Side-chain changes in a minibinder against a DUF218 domain-containing protein

The target was a DUF218 domain-containing protein from Eubacteriales.

Target sequence: MNQKFLEQLTEFIFVEDLPEKADIIFIPGSGFPQLAEEAAGLYHRGYAPYILPSGRYSILTGHFGGVQEKAWMYPGDYETEWEFLKEVLIKQQVPEKAVLKEDQATYTYENAIYSRKVTDSLGMEIHRAILCCKPYHARRSLLYYQLLFPDTRFLVCPVRESDVTRENWFLTEKGTKIVLGEIERIGIQFHDIMREMRENDAAENSPK

Starting binder, the first template: VNEFTGLSYREFLERQERFSAAYKRELADLARRAGYRNLQEFAAAVGGIEQATDALRVLRRLVRRRDGEDDD

In silico complex, binder last:
Amino acid sequence: MNQKFLEQLTEFIFVEDLPEKADIIFIPGSGFPQLAEEAAGLYHRGYAPYILPSGRYSILTGHFGGVQEKAWMYPGDYETEWEFLKEVLIKQQVPEKAVLKEDQATYTYENAIYSRKVTDSLGMEIHRAILCCKPYHARRSLLYYQLLFPDTRFLVCPVRESDVTRENWFLTEKGTKIVLGEIERIGIQFHDIMREMRENDAAENSPK
Amino acid sequence: VNEFTGLSYREFLERQERFSAAYKRELADLARRAGYRNLQEFAAAVGGIEQATDALRVLRRLVRRRDGEDDD
Repeated sequence: MNQKFLEQLTEFIFVEDLPEKADIIFIPGSGFPQLAEEAAGLYHRGYAPYILPSGRYSILTGHFGGVQEKAWMYPGDYETEWEFLKEVLIKQQVPEKAVLKEDQATYTYENAIYSRKVTDSLGMEIHRAILCCKPYHARRSLLYYQLLFPDTRFLVCPVRESDVTRENWFLTEKGTKIVLGEIERIGIQFHDIMREMRENDAAENSPK
Repeated sequence: VNEFTGLSYREFLERQERFSAAYKRELADLARRAGYRNLQEFAAAVGGIEQATDALRVLRRLVRRRDGEDDD
């Protein structure tokens, strides 16, 4: 079905850029090894000198939920998303010195917050960054990272392997729930973020 | 200085860190109001991450309405 609202929602959610040379590759936390595999490929092609996988585990589970695919390639007992994604990068022959560490974040907004803390603590100036994520998480991840890195130009390089795509998400209940759920989550999360931002201004400009 | 907030980047980052901590405390409080010891116990009881996300959204709306937040 080719409706204007489908085109517009698809273009909003499924951000994708051609890679360019960047200062860093960010990977929001996941048990999906393809995120780190994509980042490793970009690293080896010379697109960035550092990779920062980010994440502990979901606040909803309180533990790393496990390797989601290709477990036979990545055997191990991982405590955090960072530990898992680092192991993927190491097995993809990324040198340890190129892999930075963020292992405290427990949801996607914290991936951005704590990634900024890490790059600040290292004295890094990030002018351009690549973001490796699932294709249907692209817009929400981008919005969070841009908020914490407002002077950075982002290039979103989503993994190419996904069962929910630009072409099929609206054809199934599963894909529809995932993509419309992303839109809903953006609305709810940014409502709270924007309220917090205004309350600082309101306190400073309180009426007499 | 960010024009939307009037804050330096360091100040904004510190505010967002406190915001994320407060958000997580709110979710834990919602789980306790529903009768569970913590957020993880709540999530397991309702069937996992997706179900917990949906249920917490509804609970949060109801609690905020009771506390004087907007309806509808």

Nothing was tested at the bench; all structures and effects on binding were computed predictions.

1. The F4I/R15Q/Q16N/S20D variant was predicted to bind far less avidly than the template and was discarded. In the binder's first helix, S20 had hydrogen-bonded to target E110; aspartate bonded to target Y107 and Y114 instead, but set a negative charge beside E110. Binder Q15 lost the salt bridge to target E196 and loop residue I4 left target M197, while N16 kept the bond to target Y109. Repulsion and lost contacts probably both contributed.

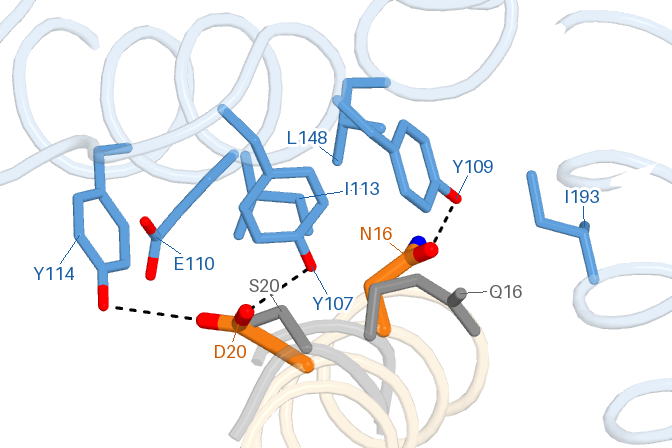
S20D and Q16N near target Y107, Y109, E110 and Y114, with old side chains in gray, new ones in orange and target residues in blue. The close-ups each come from a single predicted structure, whose polar contacts are dashed; the description keeps to bonds found in a majority of the models.

2. The modelled affinity conferred by L7W/E17P/Q40L/R60Q trailed far behind that of the template, which was retained. No reliable binding arrangement emerged. Binder E17 and R60 had formed salt bridges with target K117 and D192, and binder Q40 had bonded to the backbone of target I59. The new side chains lacked that chemistry, and proline may also have distorted the first helix.

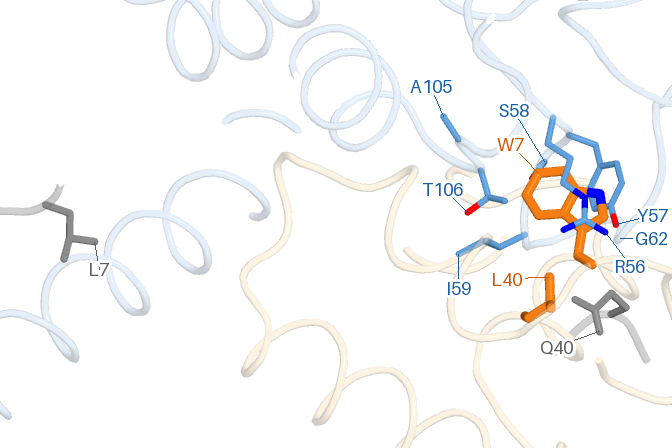
Q40L and L7W laid onto the template's pose, with target residues including S58, I59 and G62.

3. With Y9N, predicted binding improved, and the variant became the template. The tyrosine, in the binder's first helix, had only grazed target R116 and P150. Asparagine settled against P150 and hydrogen-bonded to target D151, suggesting that a short polar side chain suited this target loop better than a bulky ring.

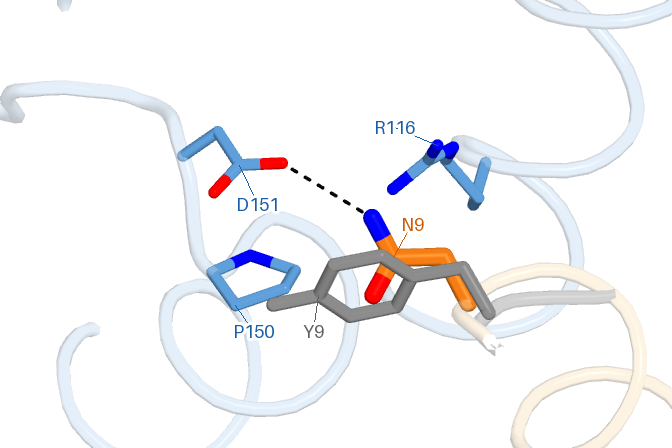
Y9N with target R116, P150 and D151.

4. The K24I variant was expected to bind far less avidly than the template and was set aside. This first-helix lysine had lain against target I59 and Y107 while pairing with target E110. With isoleucine, the binder could not be placed with confidence, so the site probably needed lysine's reach, its charge or both.

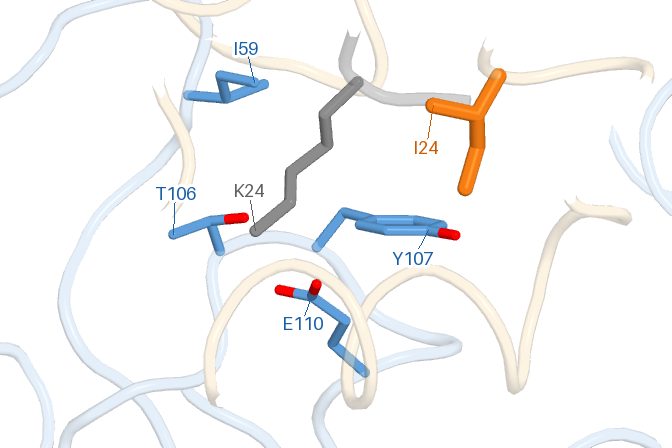
K24I laid onto the template's pose, with target I59, T106, Y107 and E110.

5. The computed affinity conferred by L7H/F12I/I49M fell far below that of the template, which stayed in place. Binder F12 had rested on target L147, L148 and M197, whereas isoleucine only skimmed the area, and binder R15 lost its bonds to target E196. In the binder's loops, M49 added contact with target S58 and H7 hardly engaged. Removal of the ring from a hydrophobic patch was a plausible cause, though not tested alone.

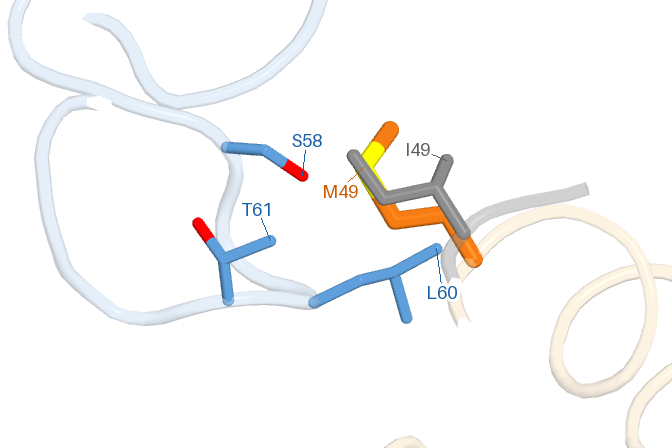
I49M with target S58, L60 and T61.

6. With R15Y/E17I/L39M/R57N, modelled binding weakened sharply, and the template was kept. Binder R15, E17 and R57 had paired with target E196, K117 and E184, respectively, while L39 in the binder's second helix had covered target I59 and L60. Removing those charges may have been responsible, but the variant yielded no dependable structure to inspect.

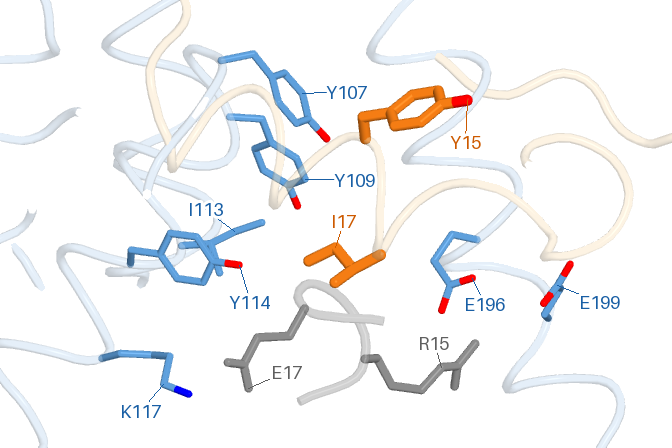
R15Y and E17I laid onto the template's pose, with target residues including Y114, K117 and E196.

7. The G6S/F19T/L56E variant was predicted to bind about as well as the template and was not adopted. Binder T19 gave up the ring's contacts with target D192 and I193. In the binder's third helix, E56 reached target I188 but approached the like-charged D192; binder S6 stayed clear of the interface. The binder shifted, and new contacts, including a bond from its S20 to target Y107, may have offset the losses.

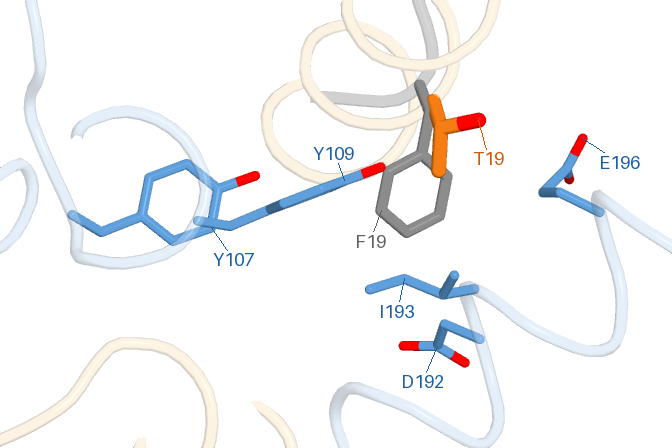
F19T with target Y107, Y109, D192, I193 and E196.

8. The predicted affinity conferred by L13Y/Y23L/A52Q/D70K exceeded that of the template, and all four changes were carried forward. Binder Y13 stayed against target R116 and K117 and exchanged target I113 for D120, a polar setting that may have suited tyrosine. Binder L23 surrendered the hydrogen bond to target Q189, but Q52 in the binder's third helix supplied one and leaned on target Y107. Binder K70 made no lasting contact. No single change could be credited.

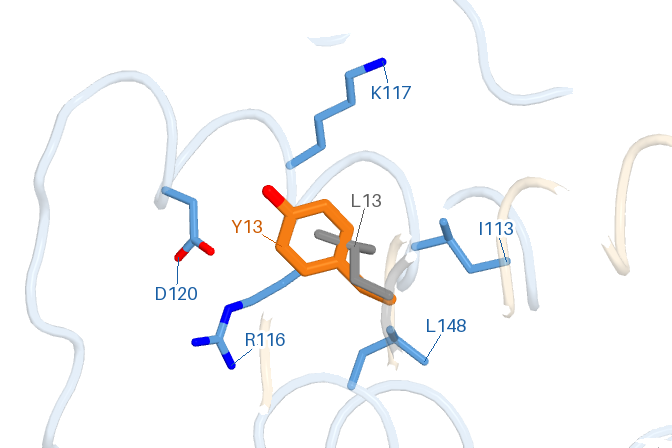
L13Y with target I113, R116, K117, D120 and L148.

9. With F12W/R15L/L23F, computed binding held steady, and the template was unchanged. Binder W12 still lay against target L147 and M197, and binder F23 spread across target Y109, I193 and their neighbours. This added packing may have balanced the loss of binder R15's salt bridges and of binder N9's bond to target D151.

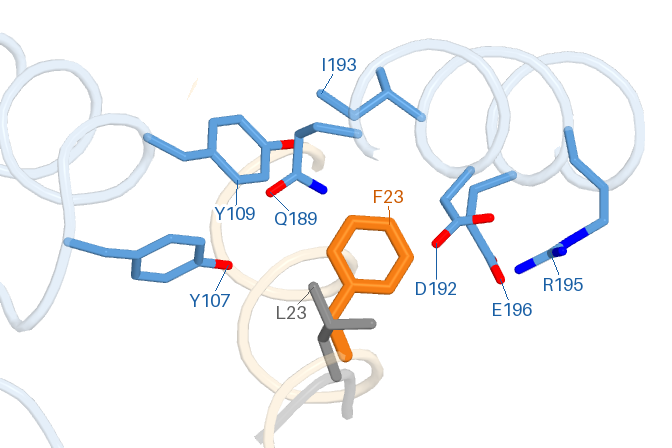
L23F with target residues including Y109, Q189, D192, I193 and E196.

10. The Q51D variant was expected to bind about as avidly as the template and was not kept. In the loop before the binder's third helix, aspartate preserved the contact with target R185 and added a salt bridge to target R140. The contacts did not explain why this brought no gain.

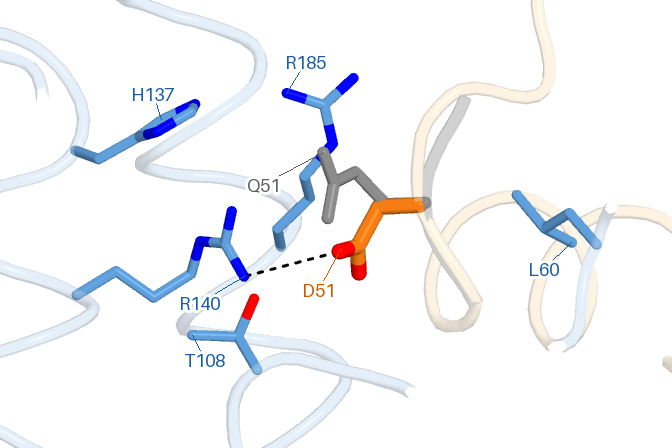
Q51D with target residues including R140 and R185.

11. The modelled affinity conferred by Q16Y/L23E/E50I/R60T lagged far behind the template's, and the variant was dropped. Its position on the target was uncertain. Binder L23 and E50 had been peripheral, but binder Q16 had hydrogen-bonded to target Y109 and E196, and binder R60 had paired with target D192. Disruption of those polar links was one possible explanation.

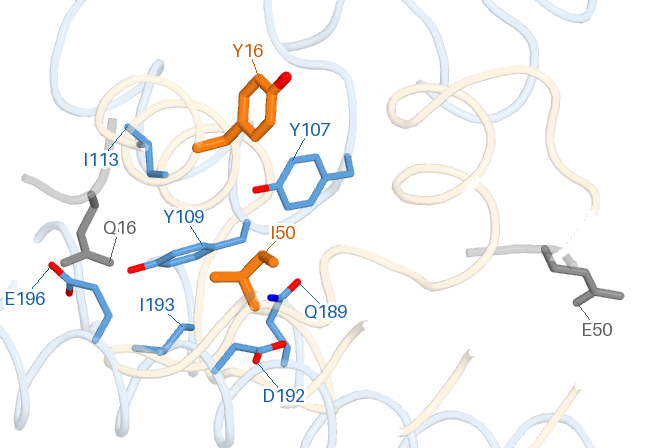
Q16Y and E50I laid onto the template's pose, with target residues including Y109, I113 and E196.

12. With S20G, predicted binding weakened, so serine was retained. Its hydroxyl had bonded to target Y107 and E110, whereas glycine merely brushed Y107. The missing bonds probably accounted for the decline, perhaps together with glycine's tendency to loosen a helix.

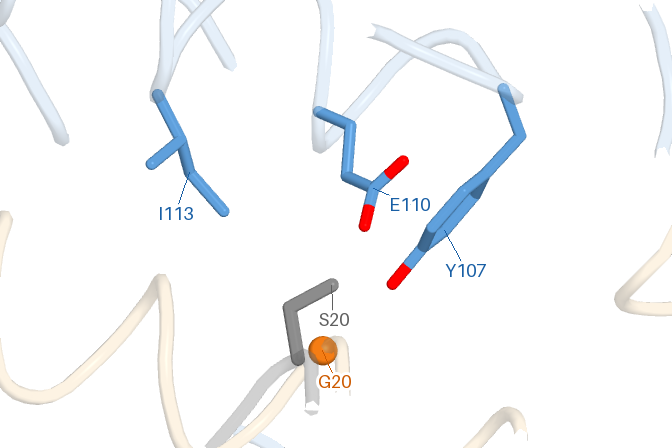
S20G with target Y107, E110 and I113.

13. The S20L/L27F/R60H variant was predicted to bind much less avidly than the template and was rejected. Binder L20 and F27 both packed against target Y107, and L20 also met target Y109, E110 and I113. However, the serine's hydrogen bonds vanished, as did the salt bridge from binder R60 to target D192. Extra hydrophobic contact apparently could not replace them.

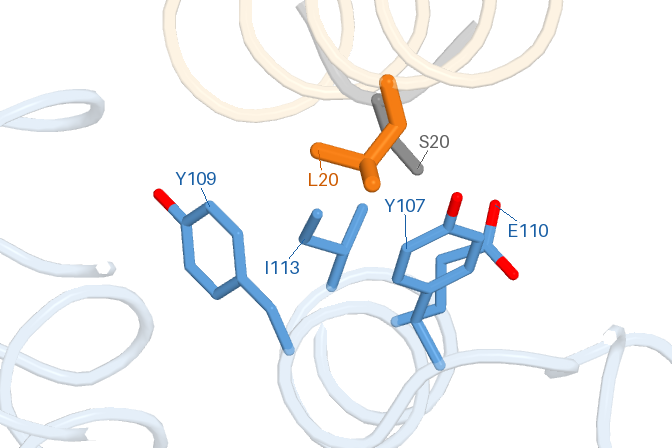
S20L with target Y107, Y109, E110 and I113.

14. The computed affinity conferred by Y13L/F19Q/Q52L/T53F fell far short of the template's, and none of the changes was kept. Binder L13 lost target D120, binder Q19 withdrew from target Y109, D192 and I193, and binder L52 could not bond to target Q189. Binder F53 held target I188 but left R185 and Q189. Since the binder had tolerated losing F19 in variant 7, that ring's absence alone seemed an insufficient explanation.

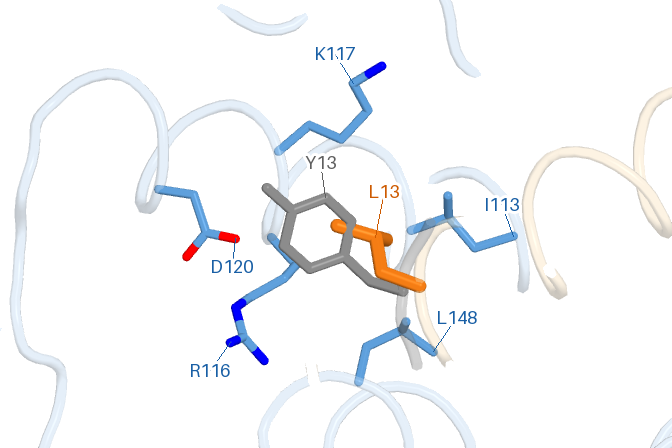
Y13L with target I113, R116, K117, D120 and L148.

15. With V1M/Q51D/Q52E, modelled binding improved, and the variant replaced the template. Binder E52 stayed against target Y107 and traded the bond to target Q189 for bonds to the backbone and side chain of target T108. Binder D51 again paired with target R140, while binder M1 scarcely reached target D151. Because Q51D alone had been neutral, Q52E was the likeliest contributor, although the changes may have acted together.

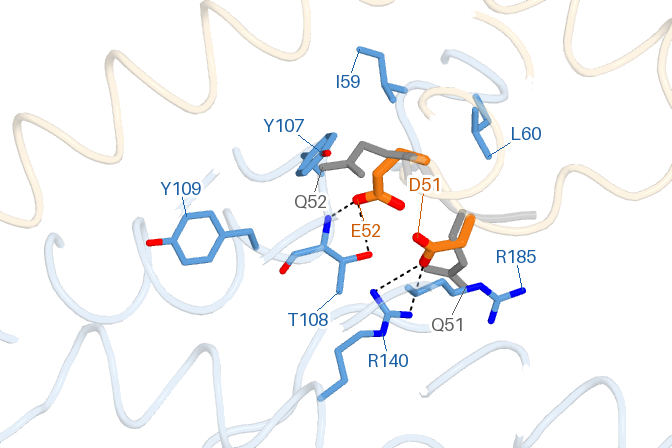
Q52E and Q51D with target residues including Y107, T108, R140 and R185.

Variant 15 was the best design overall and was predicted to bind far better than the starting binder. It carried V1M/Y9N/L13Y/Y23L/Q51D/A52E/D70K.

Final sequence: MNEFTGLSNREFYERQERFSAALKRELADLARRAGYRNLQEFAAAVGGIEDETDALRVLRRLVRRRDGEKDD

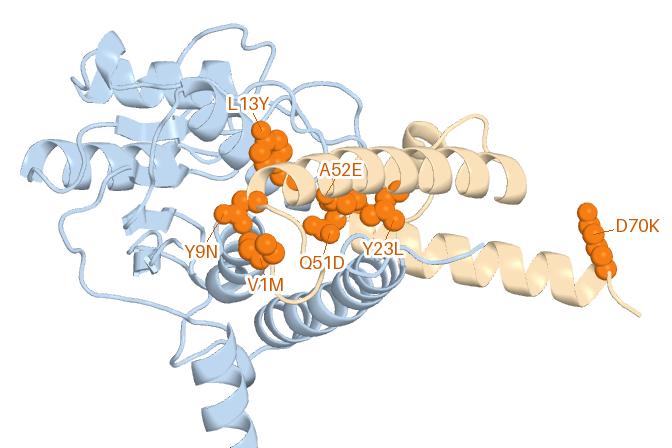
The whole final complex, with the target in pale blue, the binder in pale orange and side chains that differ from the start as orange spheres.

The predictions favored a first helix with well-matched polar side chains. Single changes supported a short hydrogen-bonding residue at binder position 9 for target D151, serine at 20 for target E110, and lysine at 24 for E110 and the adjoining surface. Combined changes suggested, less firmly, aromatic rings at binder positions 12 and 13, glutamine at 16, and glutamate at 17 opposite target K117. Elsewhere, the favored binder covered target L60 with its hydrophobic L39, A43 and I49, directed acidic residues at 51 and 52 toward target R140 and T108, and kept arginines at 57 and 60 opposite target E184 and D192. Binder positions 15, 19 and 23 tolerated some replacements when other contacts formed. The predictions disfavored glycine at 20 and isoleucine at 24, as well as combinations that placed an acid or leucine at 20, removed the ring at 12, or stripped the charge from 17 or 60.